# Fitting a nanobody to a MIP18 family-like domain

How can a binder cover exposed aromatic and aliphatic side chains while also satisfying the charges and backbone groups among them? That is the problem posed by this site on a bacterial MIP18 family-like domain-containing protein.

Target sequence: MNTPKKKIQEIKNQLKQVLDPELKVNIVDLGLVYNIAYDLAQRKVHIQMTLTTIGCPLGPMIEKEVKEKLKDIEGIKEIEVELVWEPAWNQNMITEEGKQQLKFGW

Starting nanobody: QVQLQESGGGLVQAGGSLRLSCAASGSHSHLGKMGWYRQAPGKQRELVAVIIPGIILDADSVKGRFTISRDNAKNTVYLQMDSLRPEDTAVYYCNAHERGEENKQYWGQGTQVTVSS

This is the structural model for those sequences.
């Protein structure tokens, strides 16, 4: 029923509820989500994302939270989260909303 | 308990420079975000700049003129202020936040910066 484009936006909106536990800003506004792919036939989501620091021990916790936020979205059967380190994250990837949260949201 | 002590304020002519320092003492190993705020007479306190590991953010009004930095070995944060303008006149306050869920924050007592025309 929903187009793939609409499904990707729904997924992105749910990812905005996943916070980096140290920075207290969601992973989308921190620029940590590099790609969202949805395969309609397989009903599979592939999230390509990174962390602010290579080897961050919070990676497994964030991956778990991503899967929790996406599991109840209709039309999703499988969720894959891929941690990548290229391109390396830098602060210019933070959205304007993310910058406002870091400045004033604590 | 953390104590923050600012220094480096004073009187300077427009176009000049000052460097503010803020030294943290006490149980400061858990400080994650540090920054500078300022308050001019009759105005609300406003953000100048913040530093978090890997991230530096500043207010548009000081962009390109002020630089925040942190010396972790000394637990000191600095604010290098260049191309100063009379509108930069204010009391400058150091602020620090503990990392973690408590969101505890600390303020210094402030240092006066006065920029004459």

Numbering runs sequentially along each chain, without an antibody scheme. All structures and changes in binding here are computed, not measured. Each step mutates the baseline, the best design so far, and is compared with it. Mutations always belong to the binder.

## CDR1 and CDR2

Q: Binder I52 rests on target L23, and binder L57 on target K99, L102 and K103. Is I52→L/L57→S predicted to improve on the baseline?

A: No, it is a large step backward, with no reliable pose. Serine probably covers too little of the leucine and lysine carbons, though either mutation could be responsible.

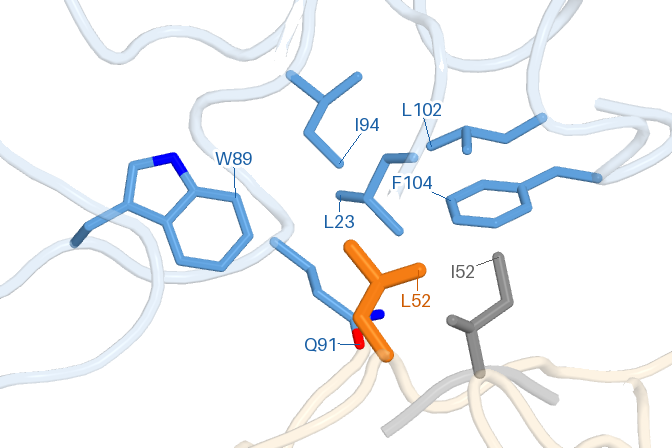
I52→L near target L23, W89 and L102, with the old side chain gray, the new one orange and target residues blue. Throughout, dashed lines are the polar contacts of just the one model drawn; the description keeps to bonds found in a majority of the models.

Q: Binder G32 makes no lasting contact. Would G32→I be considered affinity-maturing?

A: Yes, predicted affinity rises, and this becomes the baseline. I32 packs against target E22 and W106, plausibly filling space that glycine leaves empty. Binder K33 also gains a hydrogen bond to the target's K103 backbone, and binder N103 reaches W106.

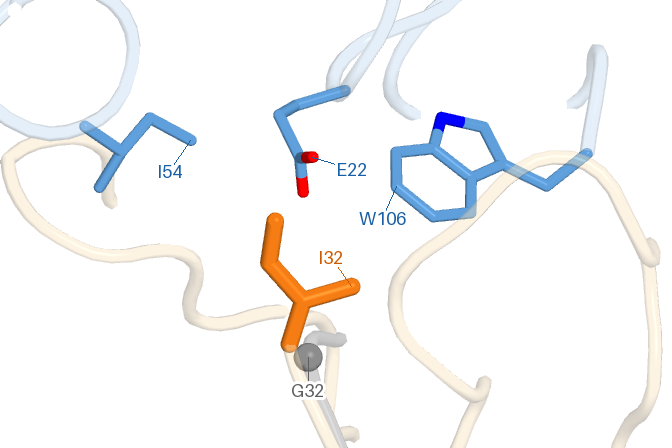
G32→I with target E22, I54 and W106.

Q: Binder I55 lies against target W89, I94 and L102, while binder R99 forms a salt bridge with target E22. How would binding shift with I55→T/R99→H?

A: It would likely weaken sharply, and no dependable pose emerges. Threonine brings a hydroxyl to a nonpolar patch, and histidine is short and mostly uncharged. Either could explain the loss.

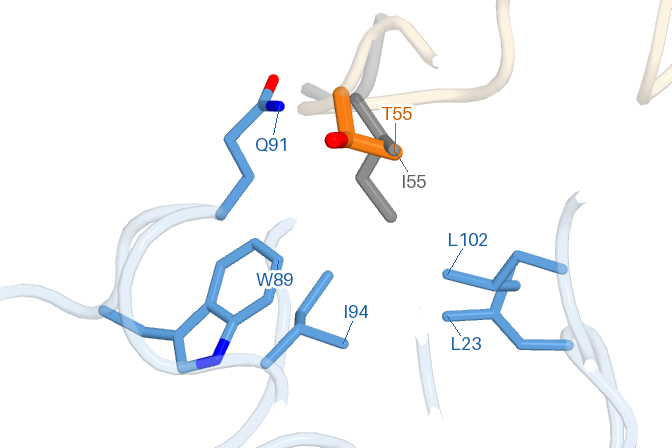
I55→T overlaid on the baseline pose, with target W89, I94 and L102.

Q: Binder K33 hydrogen-bonds to the backbone of target L102 and K103 and leans on W106. Might K33→M be expected to bind more poorly?

A: Yes, much poorer binding is expected, and the model cannot place the binder confidently. Methionine has similar reach but cannot donate hydrogen bonds, which suggests that lysine's charged tip matters.

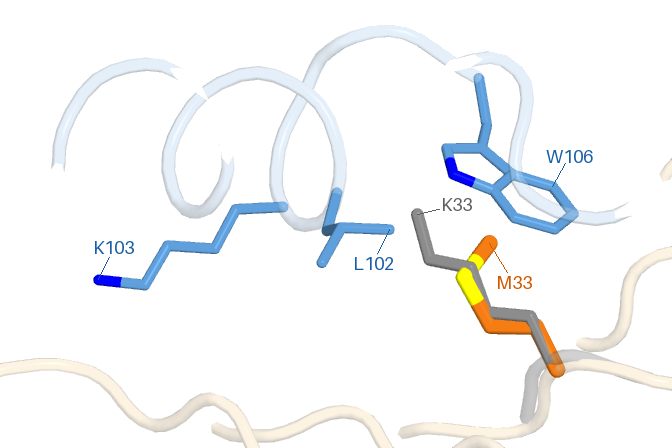
K33→M overlaid on the baseline pose, with target L102, K103 and W106.

Q: Binder K33 makes those same contacts, and binder E101 grazes target K24. Is K33→R/E101→P predicted to be affinity-enhancing, affinity-reducing or affinity-neutral?

A: Affinity-enhancing, and both mutations join the baseline. R33 keeps lysine's contacts, P101 still only grazes K24, and binder D58 gains a backbone hydrogen bond to target K103. Arginine may offer better bonding geometry, or proline may steady CDR3.

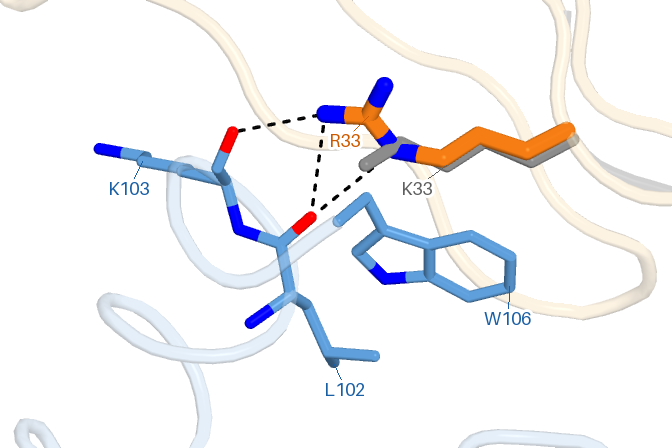
K33→R with target L102, K103 and W106.

## The target's helical face and W106

Q: Binder L57 covers target K99, L102 and K103. Binder G100 bonds through its backbone to target K24, which P101 brushes. Does L57→Q/G100→A/P101→L damage the interface?

A: Yes, predicted binding suffers badly, leaving no trustworthy pose. Glutamine may be too polar for leucine's place, or the other mutations may reshape CDR3.

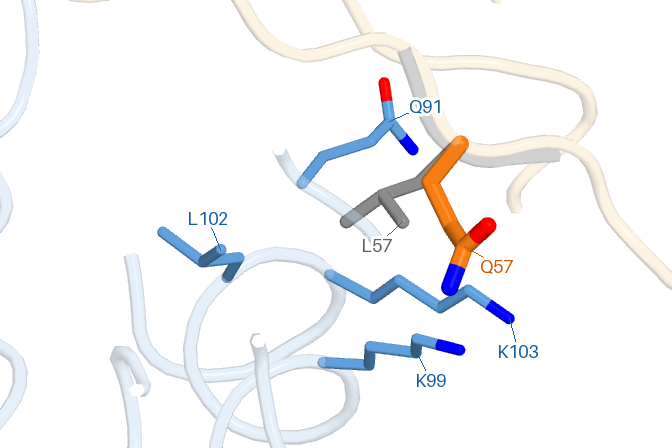
L57→Q overlaid on the baseline pose, with target K99, L102 and K103.

Q: Binder I32 touches target E22, I54 and W106, R33 bonds to the target backbone, and L57 covers the helix. Is I32→T/R33→P/L57→K a predicted improvement?

A: No, it falls far behind, without a settled pose. Proline cannot donate arginine's hydrogen bonds, lysine would face two target lysines, and threonine offers less nonpolar surface. All may contribute.

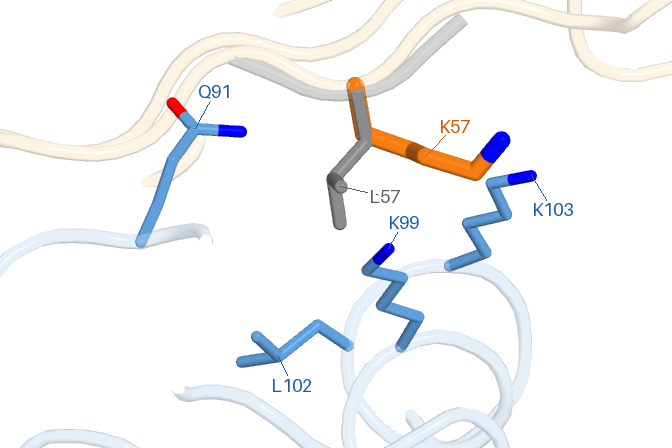
L57→K overlaid on the baseline pose, with target K99, L102 and K103.

Q: Binder I32 and R33 both touch target W106, and binder I55 meets target W89, I94 and L102. Would I32→L/R33→K/I55→L mature affinity?

A: No, predicted affinity erodes severely. The pose shifts: L32 keeps only target E22, K33 touches W106 without its backbone bonds, and L55 meets Q91 and I94. Binder L47 also leaves target F104, and CDR3 rearranges around E22. Lysine works at 33 in earlier designs, so altered branching at 55 is a suspect, though unproven.

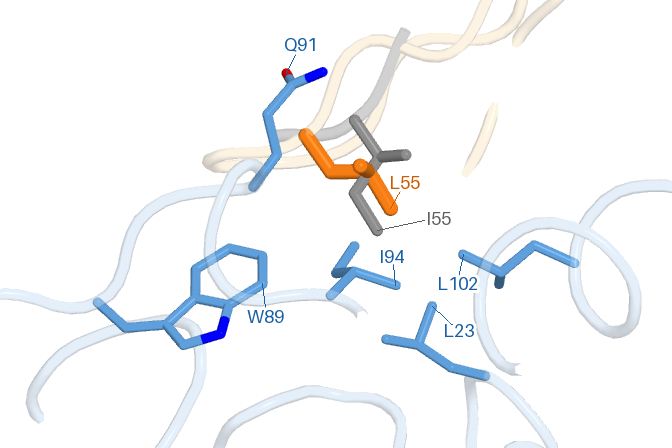
I55→L with target W89, Q91, I94 and L102.

Q: Binder I32 packs against target E22, I54 and W106, while the backbones of binder I56 and D58 bond to target Q91 and K103, respectively. How would I32→L/I56→Q/D58→N shift binding?

A: It would probably not shift, and the baseline stays. L32 retains only W106, but both backbone bonds survive, presumably because they need no particular side chain.

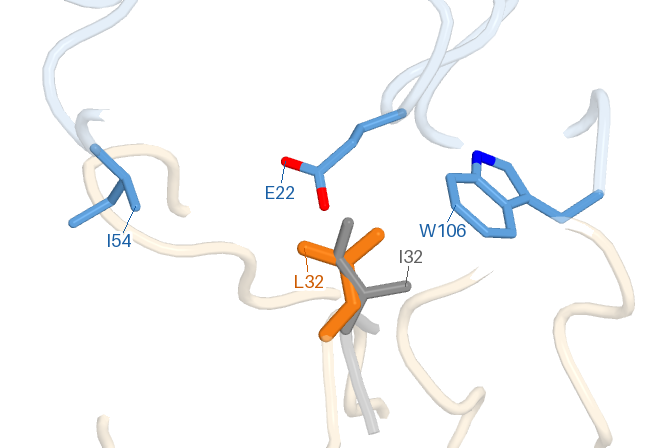
I32→L with target E22, I54 and W106.

## Where CDR2 and CDR3 meet the target's loops

Q: Binder G54 skims target W89 and Q91, and D58 has its backbone bond. Binder N103 hydrogen-bonds to target K24 and touches W106. Might G54→Q/D58→Y/N103→R bind more poorly?

A: No, it should bind better, and all three carry forward. R103 bonds to the target's L23 backbone and packs along K24 and W106, perhaps outweighing repulsion from K24. Q54 makes only glancing contacts, Y58 keeps the backbone bond, and binder I52 now meets W106. Binder I32 and P53 lose target I54.

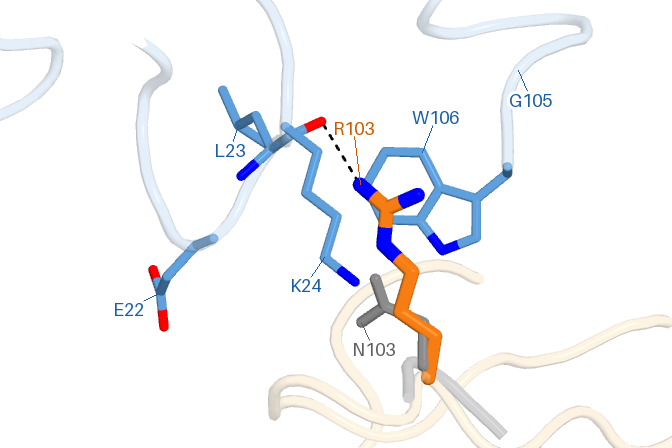
N103→R with target L23, K24 and W106.

Q: Binder L57 covers the helix, Y58 bonds to target K103, and R103 spans target L23, K24 and W106. In which predicted affinity category does L57→E/Y58→N/R103→S fall?

A: Affinity-reducing, by a wide margin. E57 keeps target K99 and K103 but loses L102, while N58 and S103 make only faint contact. Asparagine is tolerated at 58 earlier, so lost packing at 57 and lost reach at 103 are likelier causes.

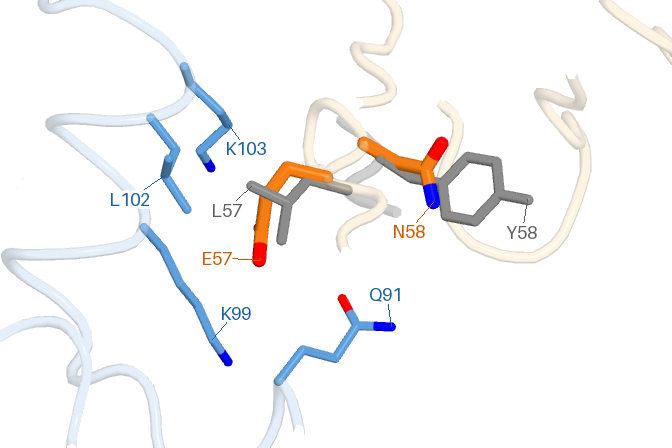
L57→E/Y58→N with target K99, L102 and K103.

Q: Binder R33 bonds to the backbone of target L102 and K103, binder I56 to target Q91, and binder R99 pairs with target E22. Does R33→N/I56→L/R99→Y damage the interface?

A: Yes, modelled binding suffers greatly. L56 keeps its bond, but N33 retains only W106 and Y99 scarcely reaches E22. Binder I32, L47 and L57 also shed contacts. Losing both arginines' polar links is the probable cause.

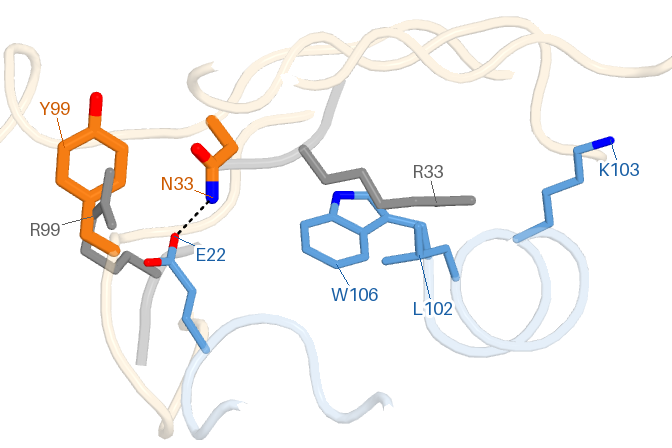
R33→N/R99→Y with target E22, L102, K103 and W106.

Q: Binder I52 touches target W106, and binder Q54 skims target T52, T53, W89 and Q91. Is I52→M/Q54→N predicted to beat the baseline?

A: No, it is roughly equal and is not kept. M52 adds target L102, N54 hydrogen-bonds to target T53 and the T52 backbone, and binder R103 bonds to the target's G105 backbone. The new bonds may merely replace bonds to water.

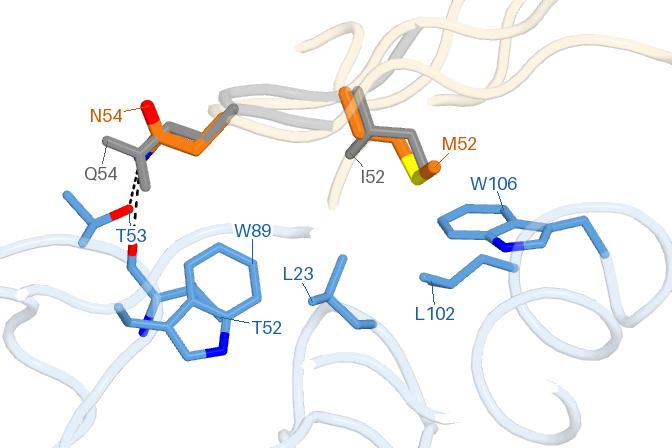
I52→M/Q54→N with target T52, T53, L102 and W106.

## Along CDR1 and CDR3

Q: Binder H28, E102 and K104 make no stable contact. Would H28→T/E102→I/K104→P count as affinity-maturing?

A: No, predicted affinity stays flat and the baseline stands. I102 just brushes target K24 and the others remain clear, so there is probably little to gain or lose.

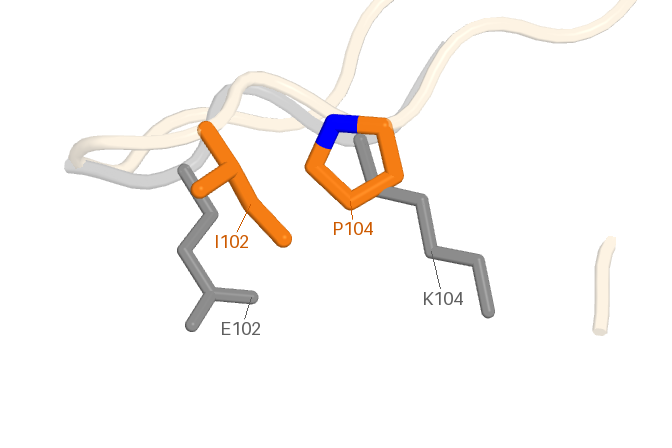
E102→I/K104→P, with no target residue near enough to draw.

Q: Binder H28, H30 and M34 also lack steady contacts. How would binding respond to H28→T/H30→N/M34→T?

A: It would probably not change, so the baseline remains. None of the replacements engages the target, which likely explains the tolerance.

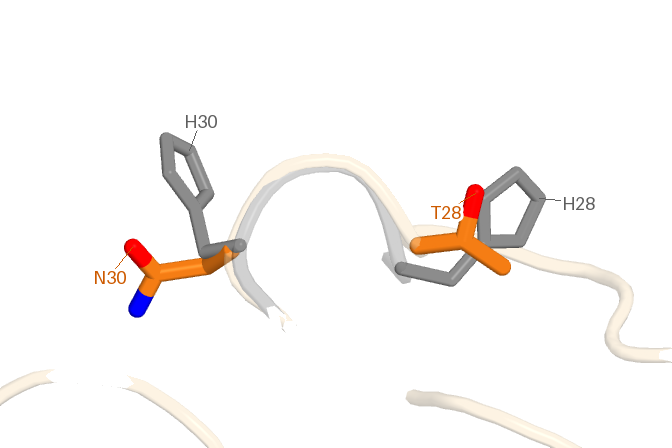
H28→T/H30→N, with no target residue in drawing range.

Q: Binder E102 and K104 have no regular target partner. Might E102→I/K104→P alone be expected to bind more poorly?

A: No, binding should be similar, and the pair is not adopted. Neither new residue holds a contact, suggesting that the earlier brush with target K24 is incidental.

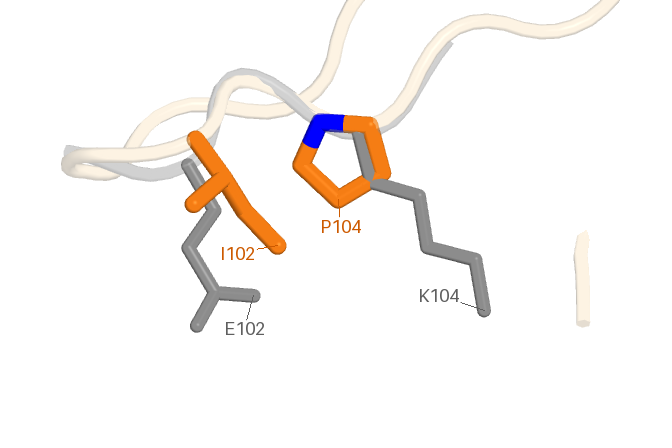
E102→I/K104→P, with no target residue close by.

Q: Binder R103 bonds to the target's L23 backbone and lies along K24 and W106. Is R103→L predicted to enhance, reduce or preserve affinity?

A: It is affinity-reducing. L103 keeps the packing but loses the bond. Binder I52 also leaves W106, and P101 loses a backbone bond to K24. Arginine's hydrogen bonding appears worth the nearby like charge.

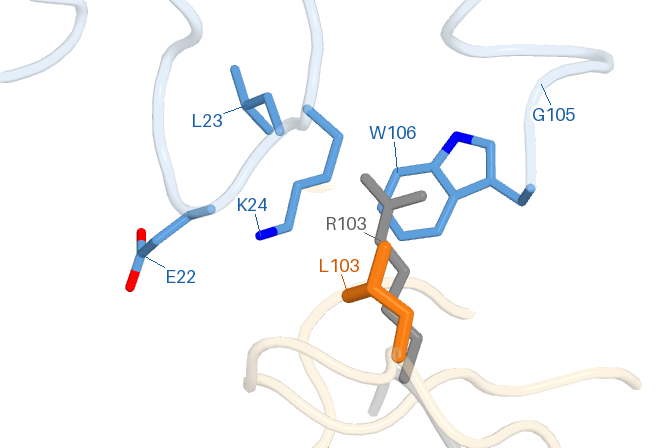
R103→L with target L23, K24 and W106.

Q: Binder I32 touches target E22, H97 touches target W106, and R103 bonds to target L23. Does I32→Y/H97→Y/R103→H damage the interface?

A: Yes, binding likely suffers, so the baseline holds. Y32 reaches target E22, L23 and W106, and Y97 keeps W106. H103 still packs but lacks the L23 bond, and binder I52 loses W106. This echoes leucine at 103, although the tyrosines may contribute.

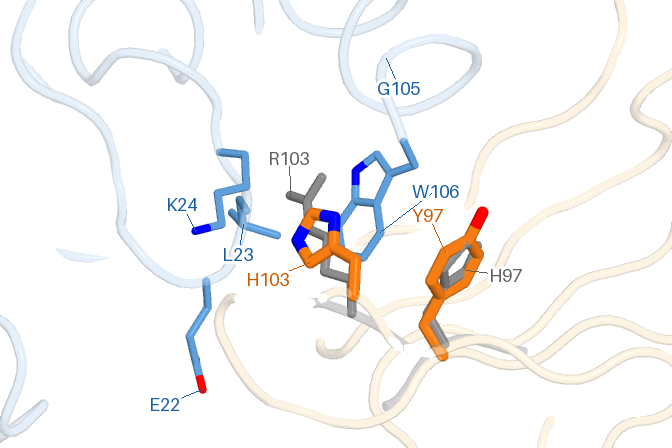
H97→Y/R103→H with target L23, K24 and W106.

## The whole interface

The best design carries G32→I/K33→R/G54→Q/D58→Y/E101→P/N103→R. It is predicted to bind far better than the starting nanobody, with a confidently modelled interface.

Final sequence: QVQLQESGGGLVQAGGSLRLSCAASGSHSHLIRMGWYRQAPGKQRELVAVIIPQIILYADSVKGRFTISRDNAKNTVYLQMDSLRPEDTAVYYCNAHERGPERKQYWGQGTQVTVSS

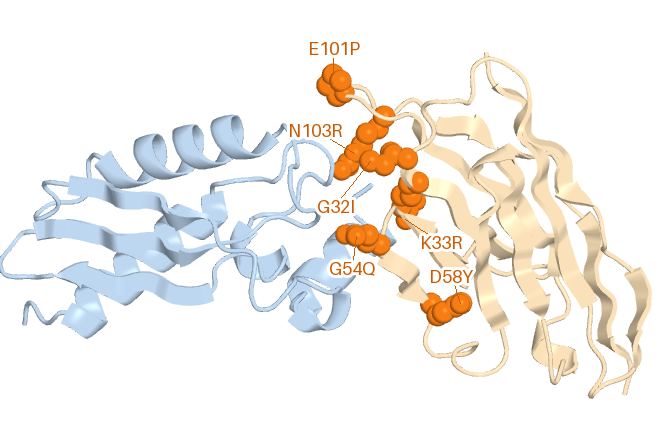
The final complex, with the target pale blue, the binder pale orange and side chains that differ from the start as orange spheres.

The predictions favor long, positively charged hydrogen-bond donors at binder 33, facing the backbone of target L102 and K103, and at binder 103, facing that of L23. They also favor an aliphatic side chain over glycine at 32. These three positions have support from single mutations.

Combined mutations suggest keeping binder I55 on target W89, I94 and L102, binder L57 across K99, L102 and K103, and binder R99 paired with E22. Binder L47 covers target K103 and F104, while binder I52 and H97 help enclose W106. Binder 56 and 58 bond through their backbones and accept some variety, and the mutations tried at 28, 30, 34, 102 and 104 make little predicted difference.

The predictions argue against polar or charged replacements at 55 and 57, against assuming that leucine can stand in for I55, and against short or nonpolar substitutes for the three arginines.